Researcher: The target is a NIPSNAP domain-containing protein from Nonomuraea. The site spans helices and neighbouring loops, with several arginines and prolines. Our binder is an antibody Fv.

Target sequence: MAAIAATPFVLMYAAAMAPQWITDHRLASLENRALKHPLPPGTTFGGSEPQGPVTGDSGDCWAGFAFSLRTERPPEEIKRYYEAAPFMRTDAHFFELSVSALQESADHVSVAVDTISSGTGDLRCW

Starting Fv: VH: QVQLVQSGAEVKKPGASVKVSCKASGYTFTDYEIHWVRQAPGQGLEWMGYIDPEGGYTKYNEKFRGKATMTSDTSASTAYMELSSLRSDDTAVYYCARIGDQSPGLAYWGQGTTVTVSS VL: DIVMTQSPSTLSASVGDRVTITCKASQGIFLFLAWYQQKPGKAPKLLISDATTLQSGVPSRFSGSGSGTEFTLTISSLQPDDFATYFCQQFDDTPWTFGQGTKLEIK

Predicted starting complex, target first:
């Protein structure tokens, strides 16, 4: 009886959370593609950072991820490298993508990928 | 080992359409886009665009927008390119290709599909 | 679109020669350039990516250099298997573009 009585609430919860799950999946997929993309020559992977929170304003979602590279190549070259990658696509309906690169130390560059999408239905974006 | 195998040669009349296939194996198909490159007889190479099998996103060289339609079937690990309203100047070899594991150059190529358009 | 211009269009050389092929980009592309070899009836073969990175299985007599707008492919001692057409290609911006090709022929 309790399981039958709880079914409408489970379905309502799933319907309310589905936009959040879609947003998280798209971000994870993009991160996976970025981390699998070949590294610049003379570069090794320095680690990934935990994803920051998905946030937003008026239904626009802001989300992103970052990773570190051990490299002697300058940040502008690293930024351009990732901007040129085919996985850095713009979905005109859902994402604007930007890459930034920051010198963290003499031999480490941090790469951040930031996205903006129309997150209608994702409550984190309101 | 990564391998791209394309469909066989096609002979078509002007105005017809053709759909070239590219079956991928040896890697997770959704992890990489498939690029399409054409080569007219005795000519150089032209990049036509790519399809990302995850989600079906496409990017076309503007020259081929409206002529080429790129699709994929994830369950078959196969990318497709359809050419519509064929003309004699669409006669070419069409290649599918994927970037390398260690660099973004196109390291893996299909054997090419010859499309001949003649009256 | 970024225009890639190769020189020379045709090059005659003998086995053992040192050969240099040049590729110029119409704008700066950093190191985002690849070199391909193509023999008649075959798909292109990637030789070098990122201007200088020799691909696995490519003989060490092949080398690439350059950055920005000017790039070179060098074959230090030409072998019979090296007679082919060579293309450069930029992957800095879409559309990705190829040079017109350099045909390397037996002298």

Modeller: Every structure and every effect on binding we discuss is a computed prediction, with no measurement behind it. Binder residues carry HC or LC for the heavy or light chain, and residues without a prefix are the target's. Numbering runs sequentially along each chain.

Researcher: Take the starting Fv as the template, meaning the best design so far. Does LC D92V sacrifice binding strength?

Modeller: No, predicted strength improves. LC Asp92, in CDR-L3, forms a salt bridge with Arg80 on a target helix. Valine gives that up, but rests against the arginine and makes a backbone hydrogen bond to it. Arginine has a hydrocarbon stem as well as a charge, and fitting closely against it may be worth more here than pairing charges. LC Val92 joins the template.

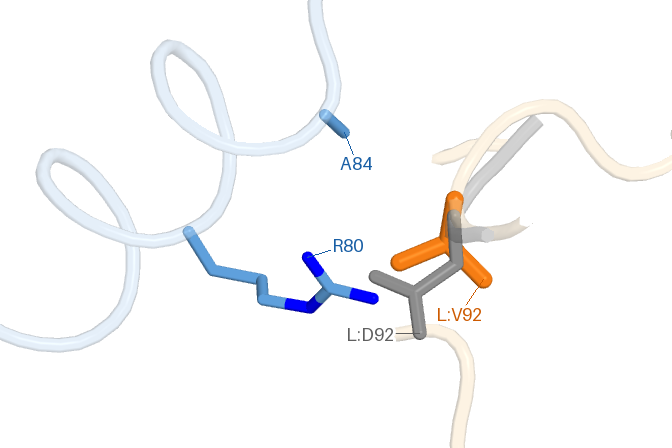
LC D92V beside target Arg80 and Ala84, with the old side chain gray, the new one orange and target residues blue. These views use one predicted model apiece and draw its polar contacts as dashes; only those that persist from model to model count as bonds in the text.

Researcher: Tell me whether LC L31F affects how the Fv binds the target.

Modeller: It seems to: modelled binding improves greatly. LC Leu31, in CDR-L1, only grazes Arg73 and Glu77. Phenylalanine packs against both, and against Pro41 and Tyr81. Its neighbour LC Phe32 also gains Ala84, while HC Asp31 loses its packing against Lys36. The broad, flat ring probably covers a surface that leucine hardly reaches. This mutation is carried forward.

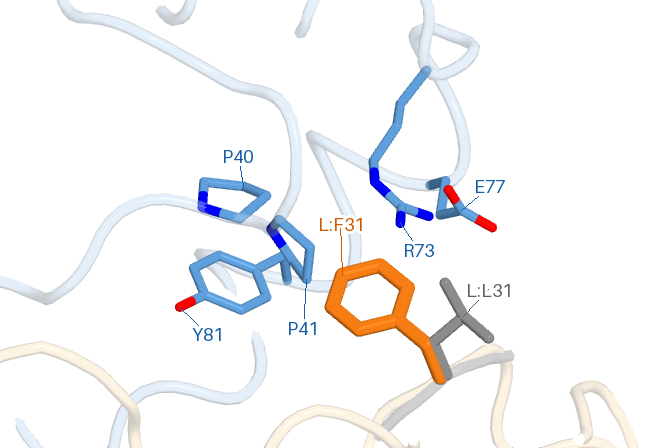
LC L31F with target Pro40, Pro41, Arg73, Glu77 and Tyr81.

Researcher: Tighter or looser binding after HC P104F/LC D93Q?

Modeller: Much looser, by prediction. In the template, HC Pro104 in CDR-H3 lies against Tyr81, and LC Asp93 in CDR-L3 just brushes Arg80. The variant cannot be placed reliably on the target, so its contacts are unknown. Replacing a compact, rigid proline with a large aromatic could crowd the interface or reshape the loop, but this trial doesn't separate the mutations. The template stands.

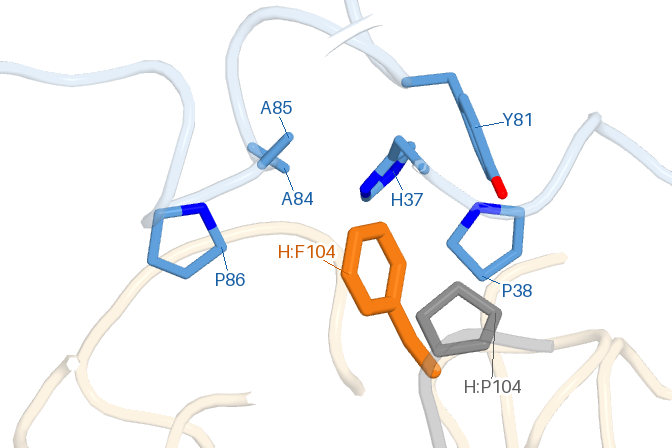
HC P104F with target His37, Pro38, Tyr81, Ala84, Ala85 and Pro86.

Researcher: Any binding benefit from HC Q102I/LC F31V?

Modeller: None. The pair is a large predicted liability. HC position 102, in CDR-H3, only skims Pro38 and Leu39 with either side chain. LC Val31 loses the ring's packing, keeping just a faint touch on Arg73 and Glu77, and LC Phe32 loses Ala84. That points to valine being too short, although the isoleucine may contribute. Neither is kept.

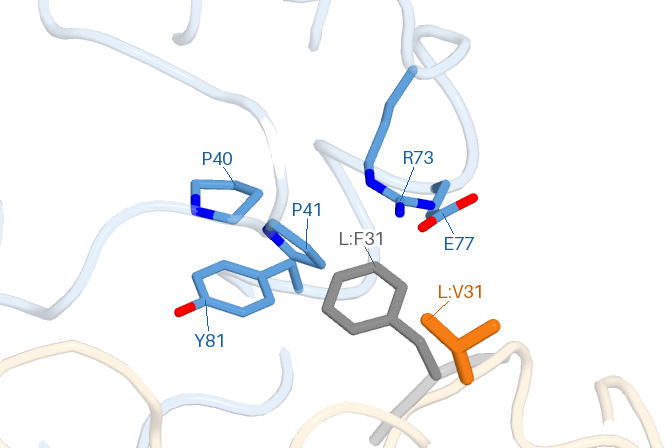
LC F31V with target Pro40, Pro41, Arg73, Glu77 and Tyr81.

Researcher: Characterise the effect of HC Y50R/LC F30D on binding.

Modeller: Unfavourable: computed binding suffers badly. HC Tyr50, in CDR-H2, sits against Pro86 and hydrogen-bonds to its backbone, whereas arginine keeps only the packing. In CDR-L1, LC Phe30 covers Glu77 and Arg80. Aspartate loses Glu77 but stays on Arg80 and adds a salt bridge.

Elsewhere, HC Tyr57 gains a hydrogen bond to His93, and the backbone bond to Arg80 passes from LC Val92 to LC Gly28. Packing is lost between HC Asp52 and Arg89, and between LC Phe32 and Ala84. The new polar contacts apparently don't make up for the aromatics, though the cost can't be assigned to either mutation. The template is unchanged.

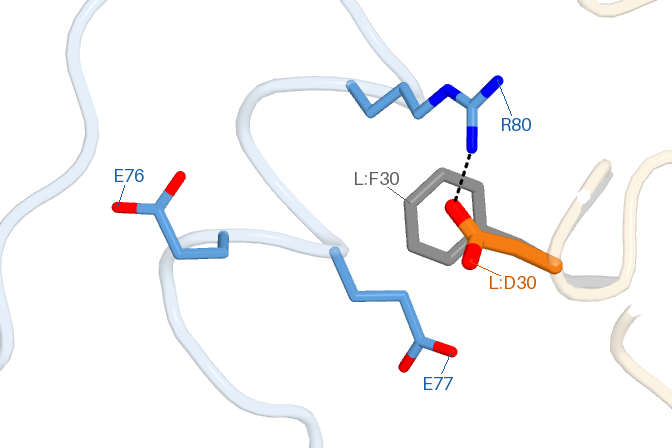
LC F30D with target Glu76, Glu77 and Arg80.

Researcher: Would swapping the template for the LC D93E variant improve our hit?

Modeller: No, it's predicted to be a lateral change. LC Asp93 scarcely reaches Arg80, while glutamate, one carbon longer, forms a salt bridge with it. HC Ile99 also settles against Pro38. The cost of shedding water and restraining a flexible side chain may cancel the attraction. We keep the aspartate.

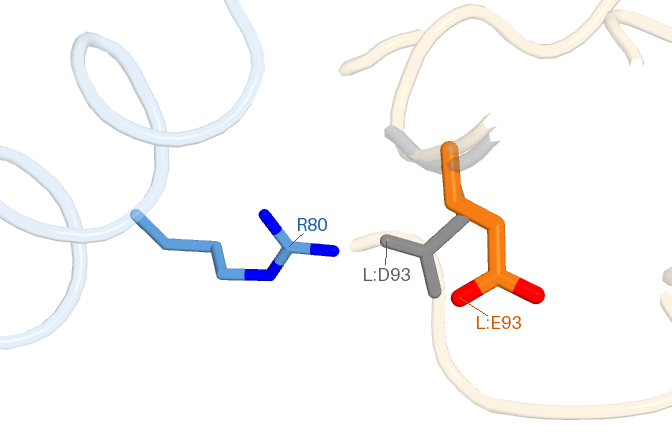
LC D93E with target Arg80.

Researcher: Does HC T30D sacrifice binding strength?

Modeller: No, expected strength is about preserved. This CDR-H1 position has only a glancing contact with Arg33, as threonine or as aspartate. The added negative charge forms no salt bridge, so it presumably sits too far out to matter. The template retains threonine.

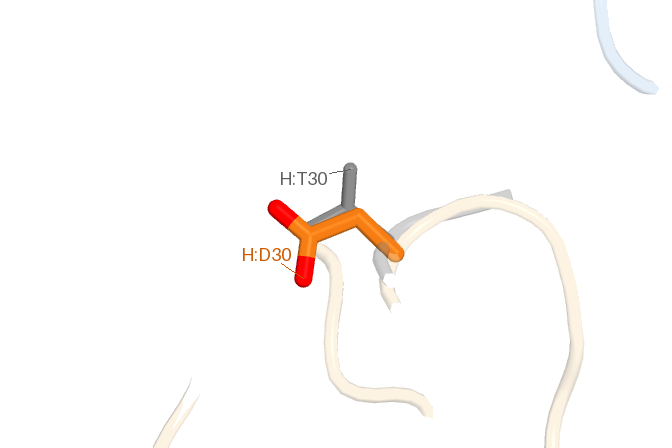
HC T30D, with no target residue close enough to be drawn.

Researcher: Tell me whether LC F32Q affects binding.

Modeller: It appears to: binding weakens in the prediction. LC Phe32, in CDR-L1, spans Arg80, Tyr81 and Ala84 along the helix, and glutamine holds on to Tyr81 alone. A flexible, polar side chain is probably a poorer match than a ring for that patch. LC Phe32 stays.

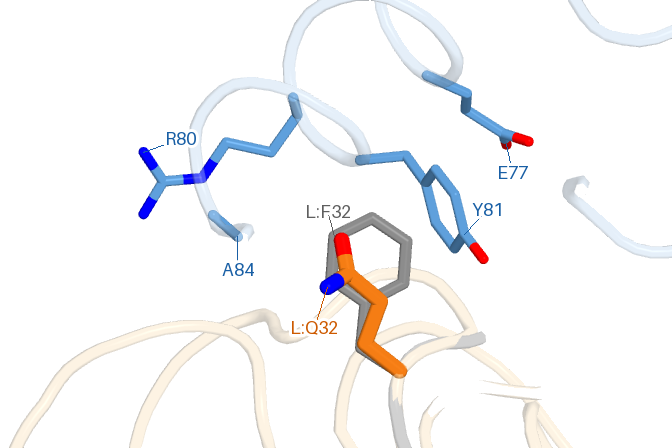
LC F32Q with target Glu77, Arg80, Tyr81 and Ala84.

Researcher: Tighter or looser after HC Y50T?

Modeller: Far looser, as modelled. Threonine loses both the packing and the backbone hydrogen bond at Pro86, and merely brushes Arg89. The surrounding charges rearrange too: HC Glu33 moves its salt bridge from Arg33 to Arg89, and HC Asp52 loses both its bridge and its packing with Arg89. HC Tyr57 picks up Ala92. I infer that HC Tyr50 grips the target loop and helps organise the acidic residues nearby. It remains in the template.

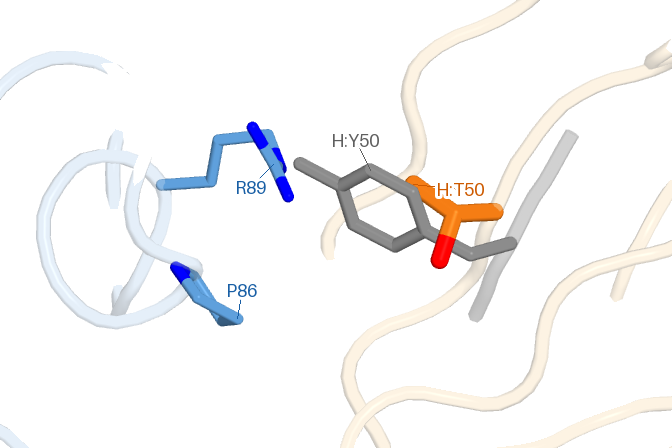
HC Y50T with target Pro86 and Arg89.

Researcher: Any binding benefit from LC T53W?

Modeller: None, and the computed penalty is large. LC Thr53, in CDR-L2, makes minimal contact with Pro41, and so does tryptophan. The contacts don't explain this result. The mutation is dropped.

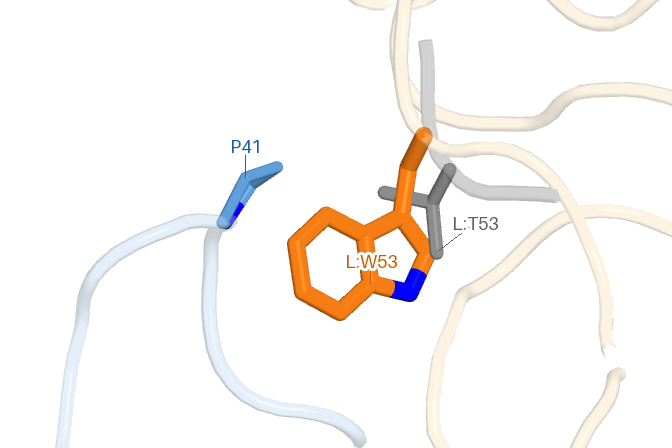
LC T53W with target Pro41.

Researcher: How would you characterise the effect of HC S103F?

Modeller: Strongly unfavourable for predicted binding. HC Ser103, in CDR-H3, lightly touches Pro38. With phenylalanine there is no trustworthy bound arrangement to inspect. A rigid ring may not fit beside that target loop, but this is conjecture. The template doesn't change.

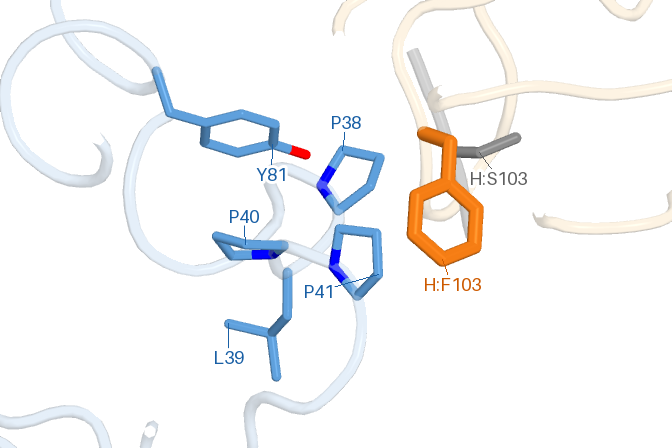
HC S103F, with the variant laid onto the template's pose, beside target Pro38, Leu39, Pro40, Pro41 and Tyr81.

Researcher: Would the HC I99L/LC F32V variant make a better hit than the template?

Modeller: No, it's a major predicted setback. In the template, HC Ile99 in CDR-H3 grazes His37 and Pro38, while LC Phe32 lies across Arg80, Tyr81 and Ala84. The variant's placement is too uncertain to give contacts. Losing the ring is a plausible cause, given the glutamine result, but the leucine isn't tested alone. Both mutations are left behind.

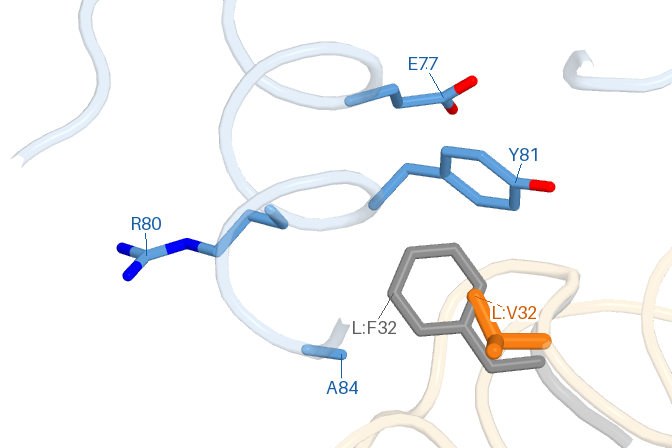
LC F32V with target Glu77, Arg80, Tyr81 and Ala84.

Researcher: Does HC S103L/LC F31W sacrifice binding strength?

Modeller: No, computed strength improves. LC Trp31 keeps phenylalanine's contacts with Pro41, Arg73 and Tyr81, and trades Glu77 for Pro40. HC Leu103, like serine, only skims Pro38, but HC Ile99 and HC Pro104 now press against that proline, and HC Glu54 against Ser29.

Aromatic faces pair well with proline rings, so the larger indole may suit this loop. Leucine, being more pliable than phenylalanine, may be easier to accommodate at HC position 103. Neither mutation can take the credit alone, and both enter the template.

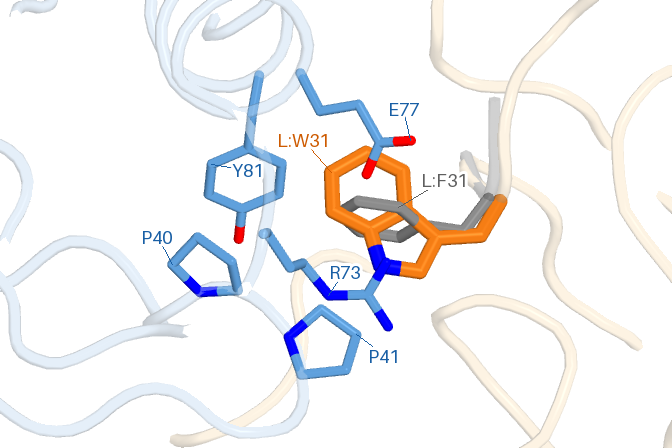
LC F31W with target Pro40, Pro41, Arg73, Glu77 and Tyr81.

Researcher: Tell me whether HC P104W changes how the Fv binds.

Modeller: It seems to: predicted binding weakens sharply. Tryptophan keeps proline's packing against Pro38 and Tyr81, adds Ala85 and Pro86, and hydrogen-bonds to Tyr81. HC Asp31, HC Tyr32 and HC Ile99 gain contacts with His37, while HC Tyr57 loses Asp91. These mostly added contacts don't account for the decline. Proline may hold CDR-H3 in a useful shape, which would also fit the trial containing phenylalanine here. We keep the proline.

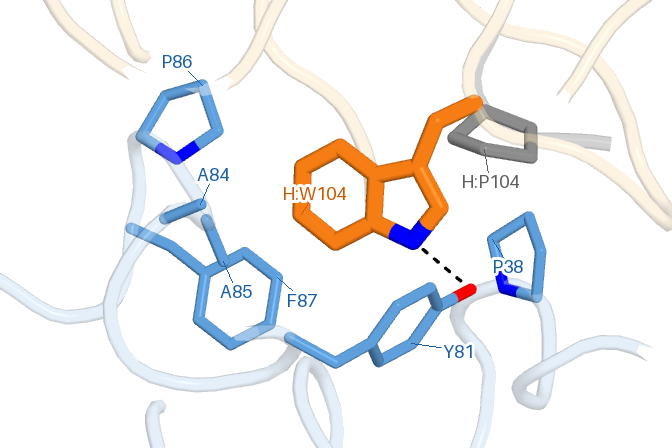
HC P104W with target Pro38, Tyr81, Ala84, Ala85, Pro86 and Phe87.

Researcher: Tighter or looser with LC F32G?

Modeller: Much looser is the prediction. Glycine removes the side chain that covers Arg80, Tyr81 and Ala84, and no dependable model of the complex emerges. It may also make CDR-L1 more flexible. As with glutamine and valine, the result suggests that the ring matters. The template holds.

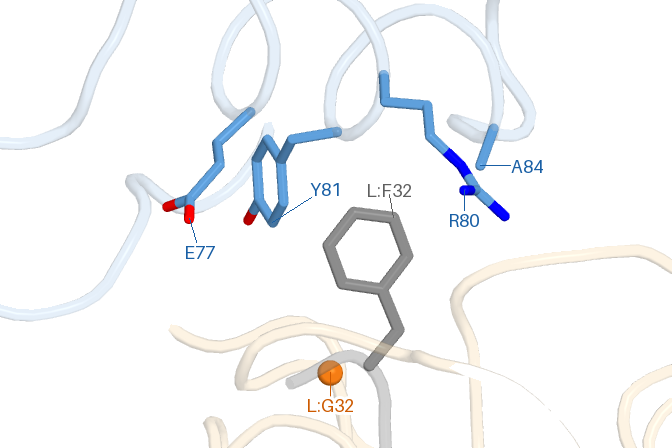
LC F32G with target Glu77, Arg80, Tyr81 and Ala84.

Researcher: Which variant ranks highest overall?

Modeller: The one carrying HC S103L/LC L31W/LC D92V relative to the start. It is predicted to bind far better than the starting Fv, and its interface is modelled with confidence.

Its sequence: VH: QVQLVQSGAEVKKPGASVKVSCKASGYTFTDYEIHWVRQAPGQGLEWMGYIDPEGGYTKYNEKFRGKATMTSDTSASTAYMELSSLRSDDTAVYYCARIGDQLPGLAYWGQGTTVTVSS VL: DIVMTQSPSTLSASVGDRVTITCKASQGIFWFLAWYQQKPGKAPKLLISDATTLQSGVPSRFSGSGSGTEFTLTISSLQPDDFATYFCQQFVDTPWTFGQGTKLEIK

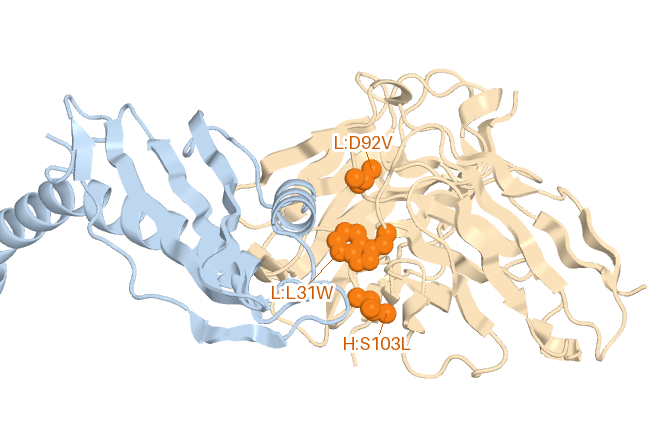
The whole final complex, with the target pale blue, the binder pale orange and side chains that differ from the start as orange spheres.

Researcher: What does this target want from a binder?

Modeller: The predictions favour an aromatic CDR-L1. LC position 31 does best with a large ring against Pro41, Arg73 and Tyr81, and LC position 32 with phenylalanine across Arg80, Tyr81 and Ala84. LC Phe30 also covers Arg80, though its own worth isn't isolated. At that arginine, close fit seems to count for more than added charge: valine is preferred to aspartate at LC position 92, and a salt bridge from LC position 93 brings no clear gain.

On the heavy chain, they favour HC Tyr50 for packing and hydrogen bonding at Pro86, and compact HC Pro104 against Pro38 and Tyr81. HC Asp31, HC Glu33 and HC Asp52 supply acidic partners for the target's Lys36, Arg33 and Arg89, although no trial tests them directly.

They argue against replacing the rings at LC position 32 or HC position 50 with smaller side chains, and against large aromatics at LC position 53 or HC positions 103 and 104. Extra contacts alone are no assurance of better predicted binding.